# A nanobody against a copper amine oxidase N-terminal domain-containing protein

The site on this *Schinkia azotoformans* protein sets a hydrophobic stretch of helix among loops rich in charged and polar side chains. A binder has to cover the nonpolar surface while leaving the neighbouring polar groups with either partners or water. All structures and binding outcomes here are predictions, with no measurement behind them.

Target sequence: ITTDKEDYYLIEDPLRTVYVNNDKVTFSRNPVIAKDYTFVPYKLTFLIFGLNAEWDKGNNKIIAIKDEQRLEIEIGSNIAYYNNKEIEMEVPAQVMDSEVIVPIEWISKLFNKTVDKEIGTNSVYITL

Starting nanobody (VHH): EVQLVESGGGLVQAGGSLRLSCVASGISIADHVMAWYRQPPGNERDWVATIIKRNLQYADSVKGRFTVSRDNAKNTLYLQMNSLEPEDTATYYCWDHDVDIWGQGTLVTVSS

In silico complex, binder last:
């Protein structure tokens, strides 16, 4: 898979689990791992942080909104816009099996939430 | 057949309260990620609240006034709406993320 900056090797990891405030959260597909990031479907990911997200297929981006907060992610690109300010995503969002998957750890940190990983499984614990 | 059916909408005076219900049939919603949305007349559908197990999230415009809850025994999602304002006037929709199904909506009208 090719991005604007580098190729990434994507690996499904059915054992990696996402927890939110210690509750297991089940996504519609197995997480996909790249560059130490856990990629999961975008819509539930943003709902975890209280944002309503839509896939604008015509402009190839995800737009996530909560009241006055706005995040625009260009799919396949390291470029995003947070409240109209350009920011860099270390790893870009991807389309896989007709679904947009996003790096949940990066998004968690953008919203200033604590992320811990379990030794052994690398399961992701997000504290809201 | 899987269905979500909202009820409990109606006309209410500003400052009043309503409790919306979303009854599921054909599936259990017990561990599902679910949300309430609303569509004000002539506007796009807006997110209102989400329930992810014990994690509850609310739009800032309703935080402190609305409460989402779930009764697993009745297979029903609720939205308790207090201190209603005219700006809350909308059709309210229940959405089940896990099966990607919407209800038909229930109209809430808040009068001055």
């Amino acid at each position: 898979i090719t991005t604007d900056k580098e190729d990434y090797y994507l690996i499904e990891d059915p054992l990696r689990t996402v927890y939110v405030n210690n509750d297991k959260v089940t996504f519609s597909r197995n997480p996909v791992i790249a560059k130490d990031y856990t990629f999961v479907p975008y819509k539930l990911t943003f709902l975890i942080f209280g944002l309503n997200a839509e896939w604008d297929k015509g402009n190839n981006k995800i737009i996530a909104i909560k009241d006055e907060q706005r995040l625009e992610i260009e799919i396949g690109s390291n470029i995003a816009y947070y409240n109209n300010k350009e920011i860099e995503m270390e790893v870009p969002a991807q389309v896989m099996d007709s679904e947009v998957i996003v790096p949940i750890e990066w998004i968690s940190k953008l919203f200033n939430k604590t992320v811990d990983k379990e030794i052994g499984t690398n399961s992701v614990y997000i504290t809201l | 057949e899987v269905q979500l059916v909202e009820s409990g909408g109606g006309l209410v005076q500003a400052g009043g309260s309503l409790r919306l219900s979303c009854v599921a049939s054909g599936i259990s919603i017990a561990d599902h990620v679910m949300a309430w949305y609303r569509q004000p007349p002539g506007n796009e559908r807006d997110w209102v609240a989400t329930i992810i197990k014990r994690n509850l999230q609310y739009a800032d415009s309703v935080k402190g006034r609305f409460t989402v809850s779930r009764d697993n025994a009745k297979n029903t999602l609720y939205l308790q709406m207090n201190s209603l304002e005219p700006e809350d006037t909308a059709t309210y929709y229940c959405w089940d993320h896990d099966v990607d199904i919407w209800g038909q909506g229930t109209l809430v009208t808040v009068s001055s």

Numbering is sequential along each chain and follows no antibody scheme. Every change is in the binder, and each mutant is made from the current lead, initially the starting nanobody.

## CDR2 and the target loop around D23

R54Q replaces a CDR2 arginine that forms a salt bridge with target D23. Judged against the current lead, the mutant's predicted hold is looser. The glutamine only grazes D23, and binder Q57 loses contact with target G50. A neutral amide probably cannot replace the charge pairing.

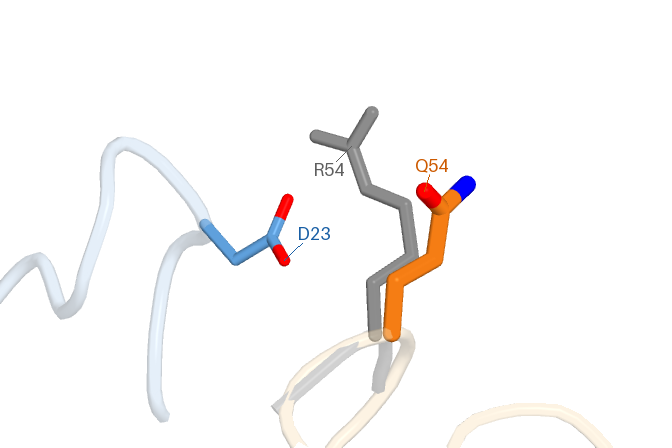
R54Q beside target D23, with the old side chain in gray, the new one in orange and the target in blue. In every panel, a dashed line is a polar contact in that particular model; a bond that most other predictions lack is treated as absent in the text.

K53N changes the adjacent lysine, which rests against target D23 and hydrogen bonds to the backbone of target K24. The modelled complex is about as tight as before, and the lead is unchanged. Asparagine keeps both contacts, suggesting that they do not need a positive charge.

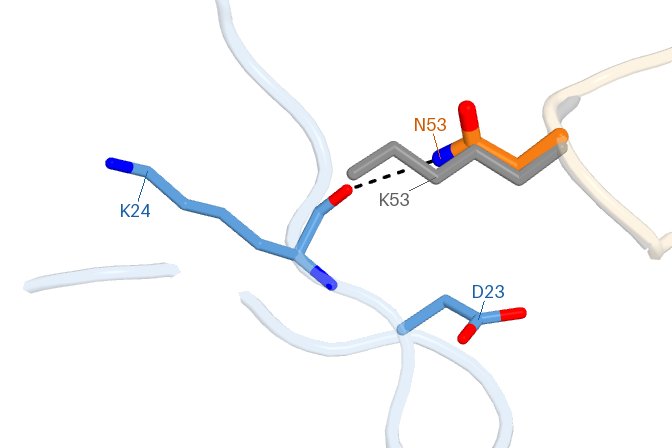
K53N with target D23 and K24.

N55T + H97M alters a CDR2 asparagine that brushes target V20, N21, I48 and L128, and a CDR3 histidine that lies against target L44. Predicted affinity improves, and this mutant becomes the current lead. T55 hydrogen bonds to target N21, M97 spreads across target K43, L44 and L47, and binder R54 adds a backbone hydrogen bond to D23. Flexible, nonpolar methionine plausibly suits the helix, but the gain cannot be assigned to either change alone.

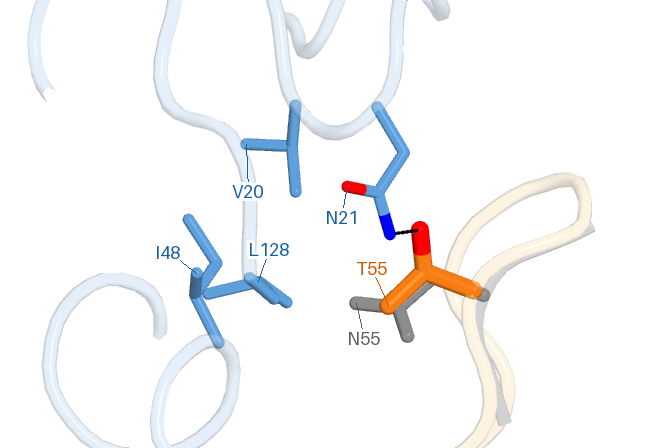
N55T with target V20, N21, I48 and L128.

## Binder position 50 and its CDR2 neighbours

T50I + T55P replaces one threonine that just reaches target L47 and another that hydrogen bonds to target N21. It would seem from the prediction that affinity is much lower. I50 presses against L47, while P55 has no steady partner. Binder W47 and L56 gain contacts, but binder Y37 loses target N52 and binder I52 loses target I48. The extra bulk or proline's backbone constraint may be shifting the fit.

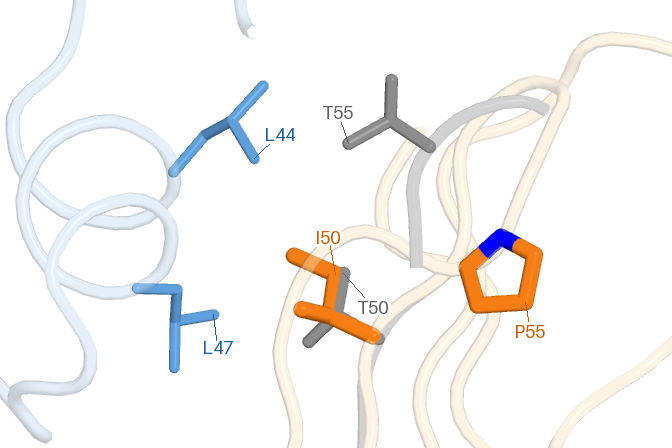
T50I + T55P near target L44 and L47, with the old binder laid onto the new pose.

T50D + R54K changes the same threonine beside target L47, along with the arginine that holds target D23 by a salt bridge and a backbone hydrogen bond. The computed hold is far looser than the lead's. The binder cannot be placed reliably, so any explanation is tentative. A carboxylate next to leucine could be costly to bury, and lysine may not reproduce arginine's geometry.

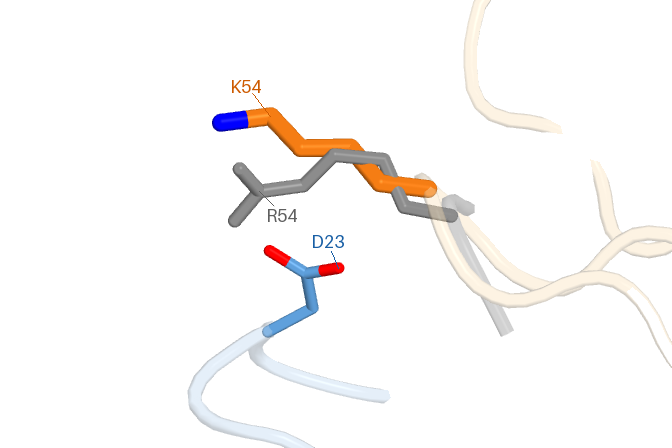
R54K with target D23.

T50Y + T55H puts rings in place of the threonines facing target L47 and N21. The complex is expected to be much looser than with the lead. No trustworthy pose emerges, so there are no new contacts to interpret. Crowding is possible at either position.

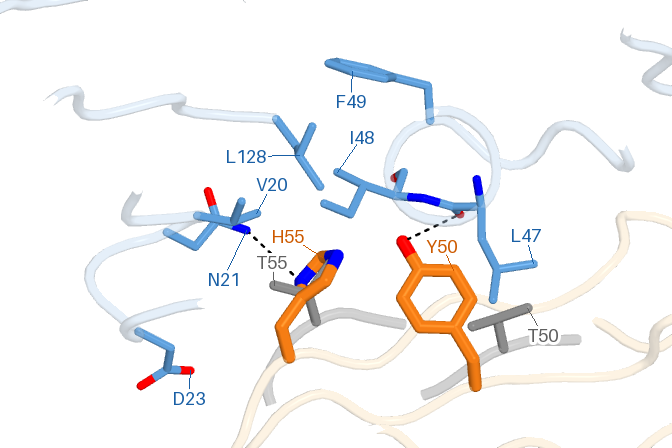
T50Y + T55H with target V20, N21, D23, L47, I48, F49 and L128.

T50A trims the threonine that lightly touches target L47. Predicted affinity rises, and the change joins N55T + H97M in the current lead. Alanine itself still only skims L47, but binder W47 and I52 now both pack against that leucine. The smaller, nonpolar side chain may let its neighbours settle onto the helix. The gain comes despite the loss of binder T55's hydrogen bond to target N21.

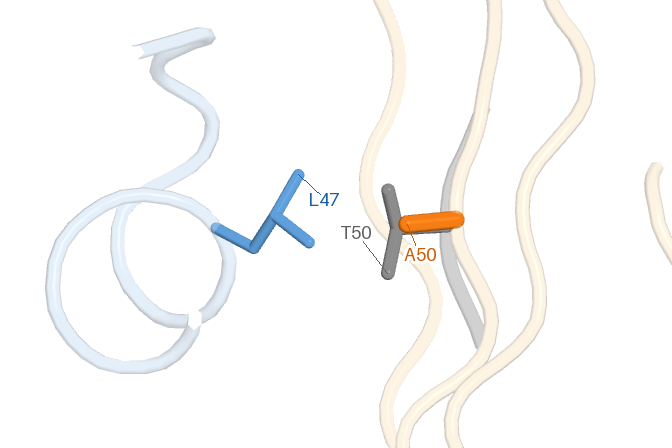
T50A beside target L47.

A50S + A59Q replaces two alanines in faint contact with target L47 and D67, respectively. The prediction leaves affinity much lower. S50 now sits against L47 and Q59 against D67, while binder M97 loses L47. A hydroxyl beside the leucine may be unfavorable, or the glutamine may displace the binder, and this pair cannot separate the two.

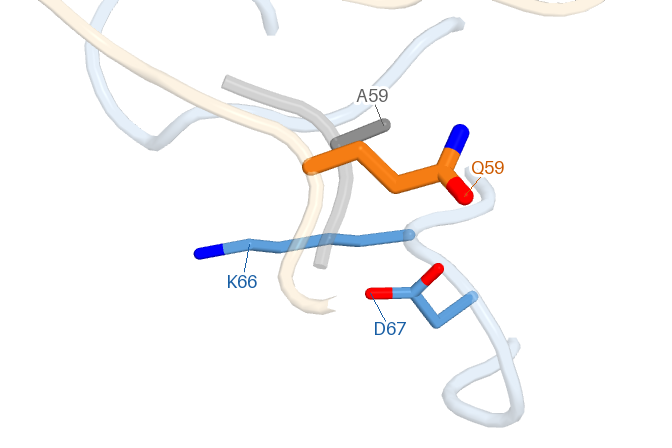
A59Q with target K66 and D67.

## CDR3 and CDR2 along the helix and loop

M97Q replaces the methionine spanning target K43, L44 and L47. Against the current lead, the modelled hold is looser. Glutamine only brushes target T26, S28 and L44. Binder T55 regains its bond to target N21, but binder Y37 loses its bond to target N52 and binder I52 leaves L44. Although similar in length to methionine, glutamine is probably too polar for this patch.

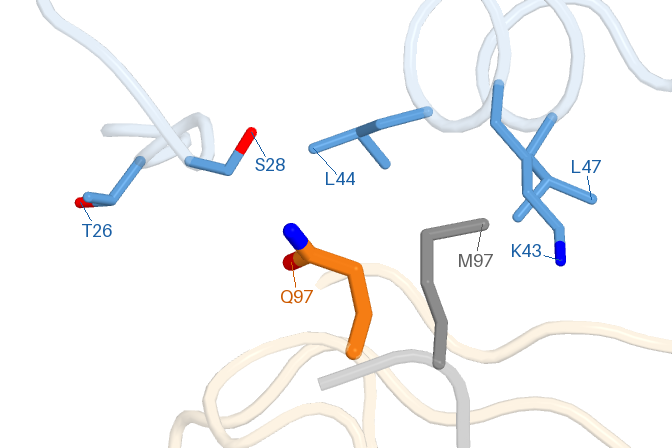
M97Q with target T26, S28, K43, L44 and L47.

R54S + T55E changes the arginine paired with target D23 and a threonine that now only grazes target V20, N21, D23 and L128. The complex is predicted to be far looser. S54 hydrogen bonds to D23, and E55 bonds to N21 and contacts L128, but the salt bridge is gone and binder I52 loses target V25. Removing a positive charge while adding a negative one near D23 likely outweighs the new contacts.

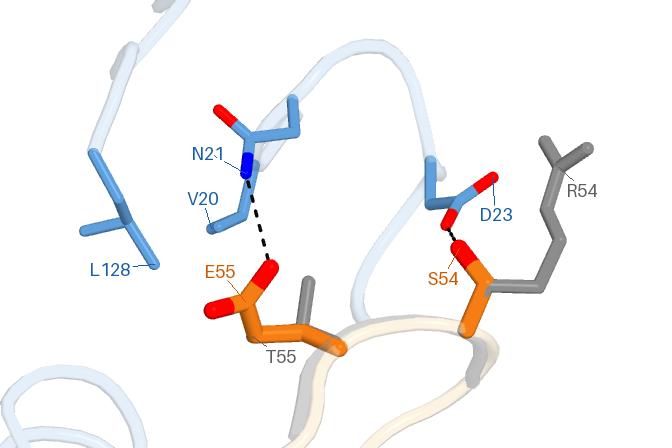
R54S + T55E with target V20, N21, D23 and L128.

I52V + K53R shortens an isoleucine nestled among target V25, L44, L47 and I48, and swaps the lysine that contacts target D23 and the K24 backbone. Computed affinity declines sharply. R53 keeps the lysine's contacts, whereas V52 retains only L44. Lost hydrophobic packing is the likelier cause, though the valine is not tested alone.

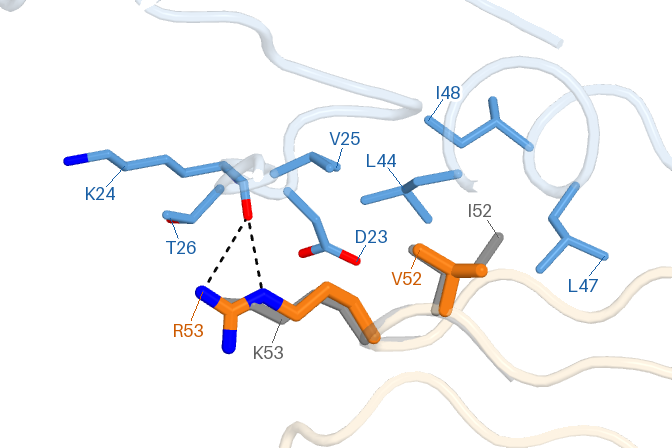
I52V + K53R with target D23, K24, V25, T26, L44, L47 and I48.

M97F puts an aromatic ring in place of the methionine lying across target K43, L44 and L47. Predicted affinity ends up lower. Phenylalanine keeps K43 and L44 but misses L47. Binder A50 moves closer to L47 and binder T55 bonds to target N21, yet binder I52 loses target V25 and L44. Hydrophobicity alone seems insufficient, perhaps because a rigid ring cannot follow the surface as methionine does.

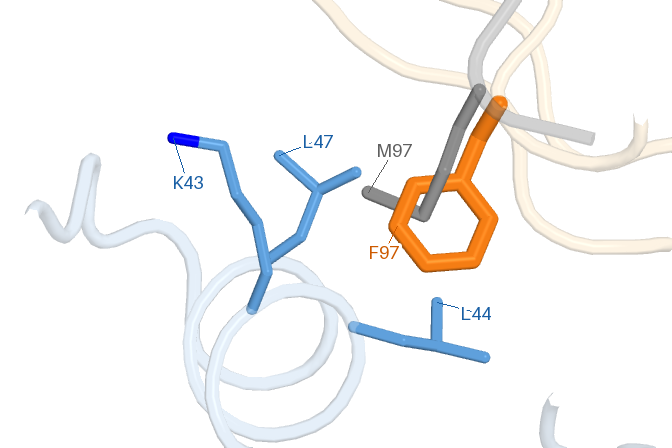
M97F with target K43, L44 and L47.

Y58A + M97E removes a tyrosine that skims target K66 and replaces the methionine on target K43, L44 and L47. The expected hold is far looser than the lead's. A58 has no lasting contact, and E97 touches only L44, forming no salt bridge with K43. Binder T55 again bonds to target N21, while binder I52 loses target V25 and L44. A charge on the leucine patch is a plausible penalty, although losing the tyrosine may contribute.

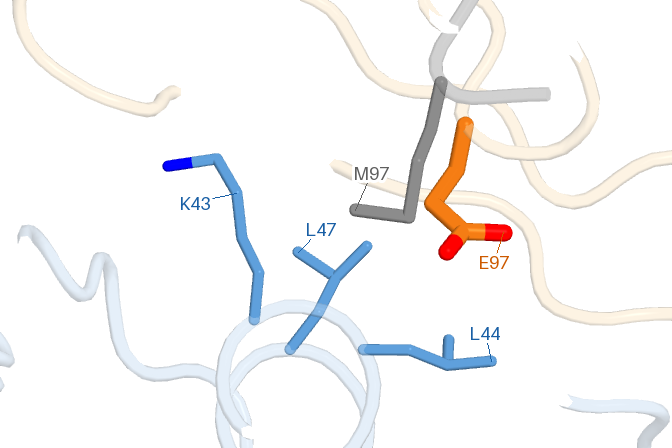
M97E with target K43, L44 and L47.

## The helix face and the loop at D67

I52V + W95D changes the isoleucine touching target V25, L44, L47 and I48, together with a CDR3 tryptophan resting on target K43. The modelled complex is much looser. V52 keeps only V25, and D95 finds no steady partner despite the nearby lysine. Binder A50 gains packing with L47, but binder M97 loses L44 and binder Y37 loses its bond to target N52. Both changes remove nonpolar surface, which probably leaves the helix poorly covered.

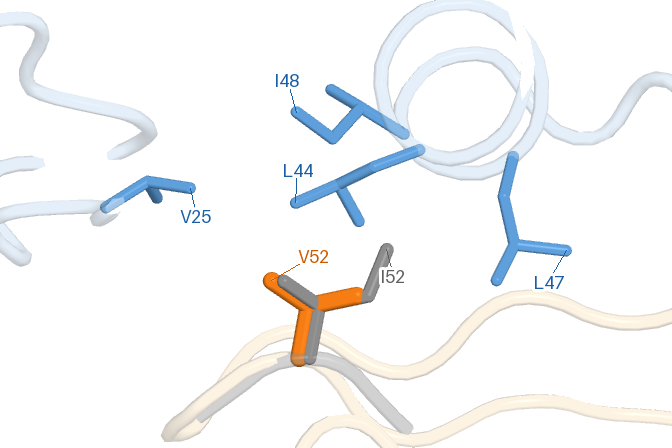
I52V with target V25, L44, L47 and I48.

A50G deletes the methyl group that just meets target L47. Predicted affinity declines from the current lead. Glycine makes no consistent target contact, and the other contacts do not explain the drop. Losing the methyl may leave a small void or make the backbone too flexible.

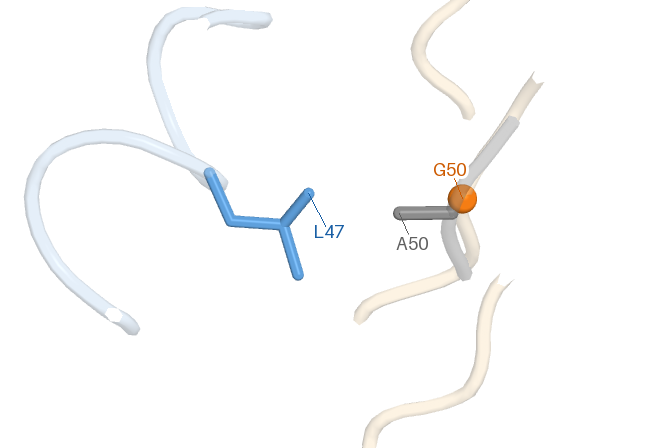
A50G beside target L47.

A59E + W95F replaces the alanine grazing target D67 and the tryptophan against target K43. By prediction, this pair leaves affinity lower. E59 brings a negative charge close to D67, F95 makes no stable contact, and binder Y37 loses its hydrogen bond to target N52. Charge repulsion and the smaller ring could each contribute.

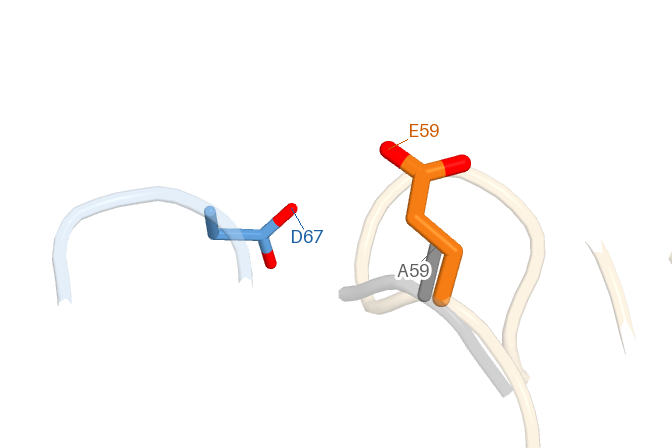
A59E beside target D67.

## What this target wants from a binder

The best design carries T50A + N55T + H97M. It has a confidently modelled interface and is predicted to bind far better than the starting nanobody.

Final sequence: EVQLVESGGGLVQAGGSLRLSCVASGISIADHVMAWYRQPPGNERDWVAAIIKRTLQYADSVKGRFTVSRDNAKNTLYLQMNSLEPEDTATYYCWDMDVDIWGQGTLVTVSS

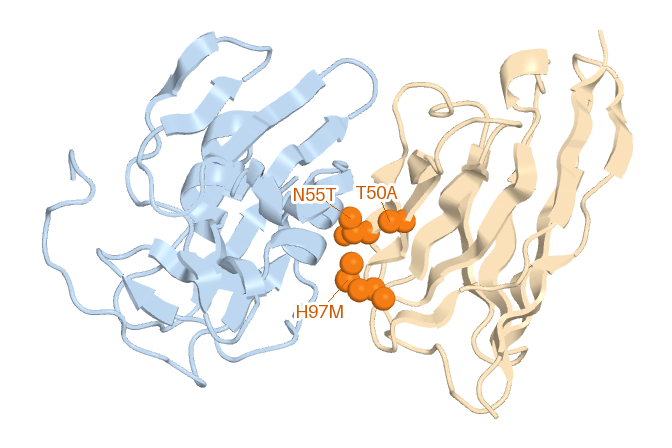
The whole final complex, with the target in pale blue, the binder in pale orange and the side chains that differ from the start as orange spheres.

The predictions favor closely fitted nonpolar cover for target K43, L44, L47 and I48. On the binder, that means isoleucine at 52, methionine at 97 and tryptophan at 95, supported by V33 and W47. The evidence at 52 and 95 comes only from paired changes. At binder position 50, alanine does better than threonine or glycine, apparently filling a small space while letting its neighbours reach the helix.

Around that patch, the predictions favor arginine at binder position 54 opposite target D23, while position 53 accepts lysine or asparagine. Binder Y37 hydrogen bonds to target N52, Q57 bonds to the backbone of target I48, and D60 and S61 engage the target's K66 and D67 region. Binder T55's bond to target N21 appears dispensable, since the best design lacks it and several weaker-predicted mutants have it.

The predictions argue against polar or aromatic replacements for binder M97 and against removing the charge at 54. Less certainly, because these changes come in pairs, they also disfavor bulk or polarity at 50, a shorter side chain at 52, and added acids near target D23 or D67.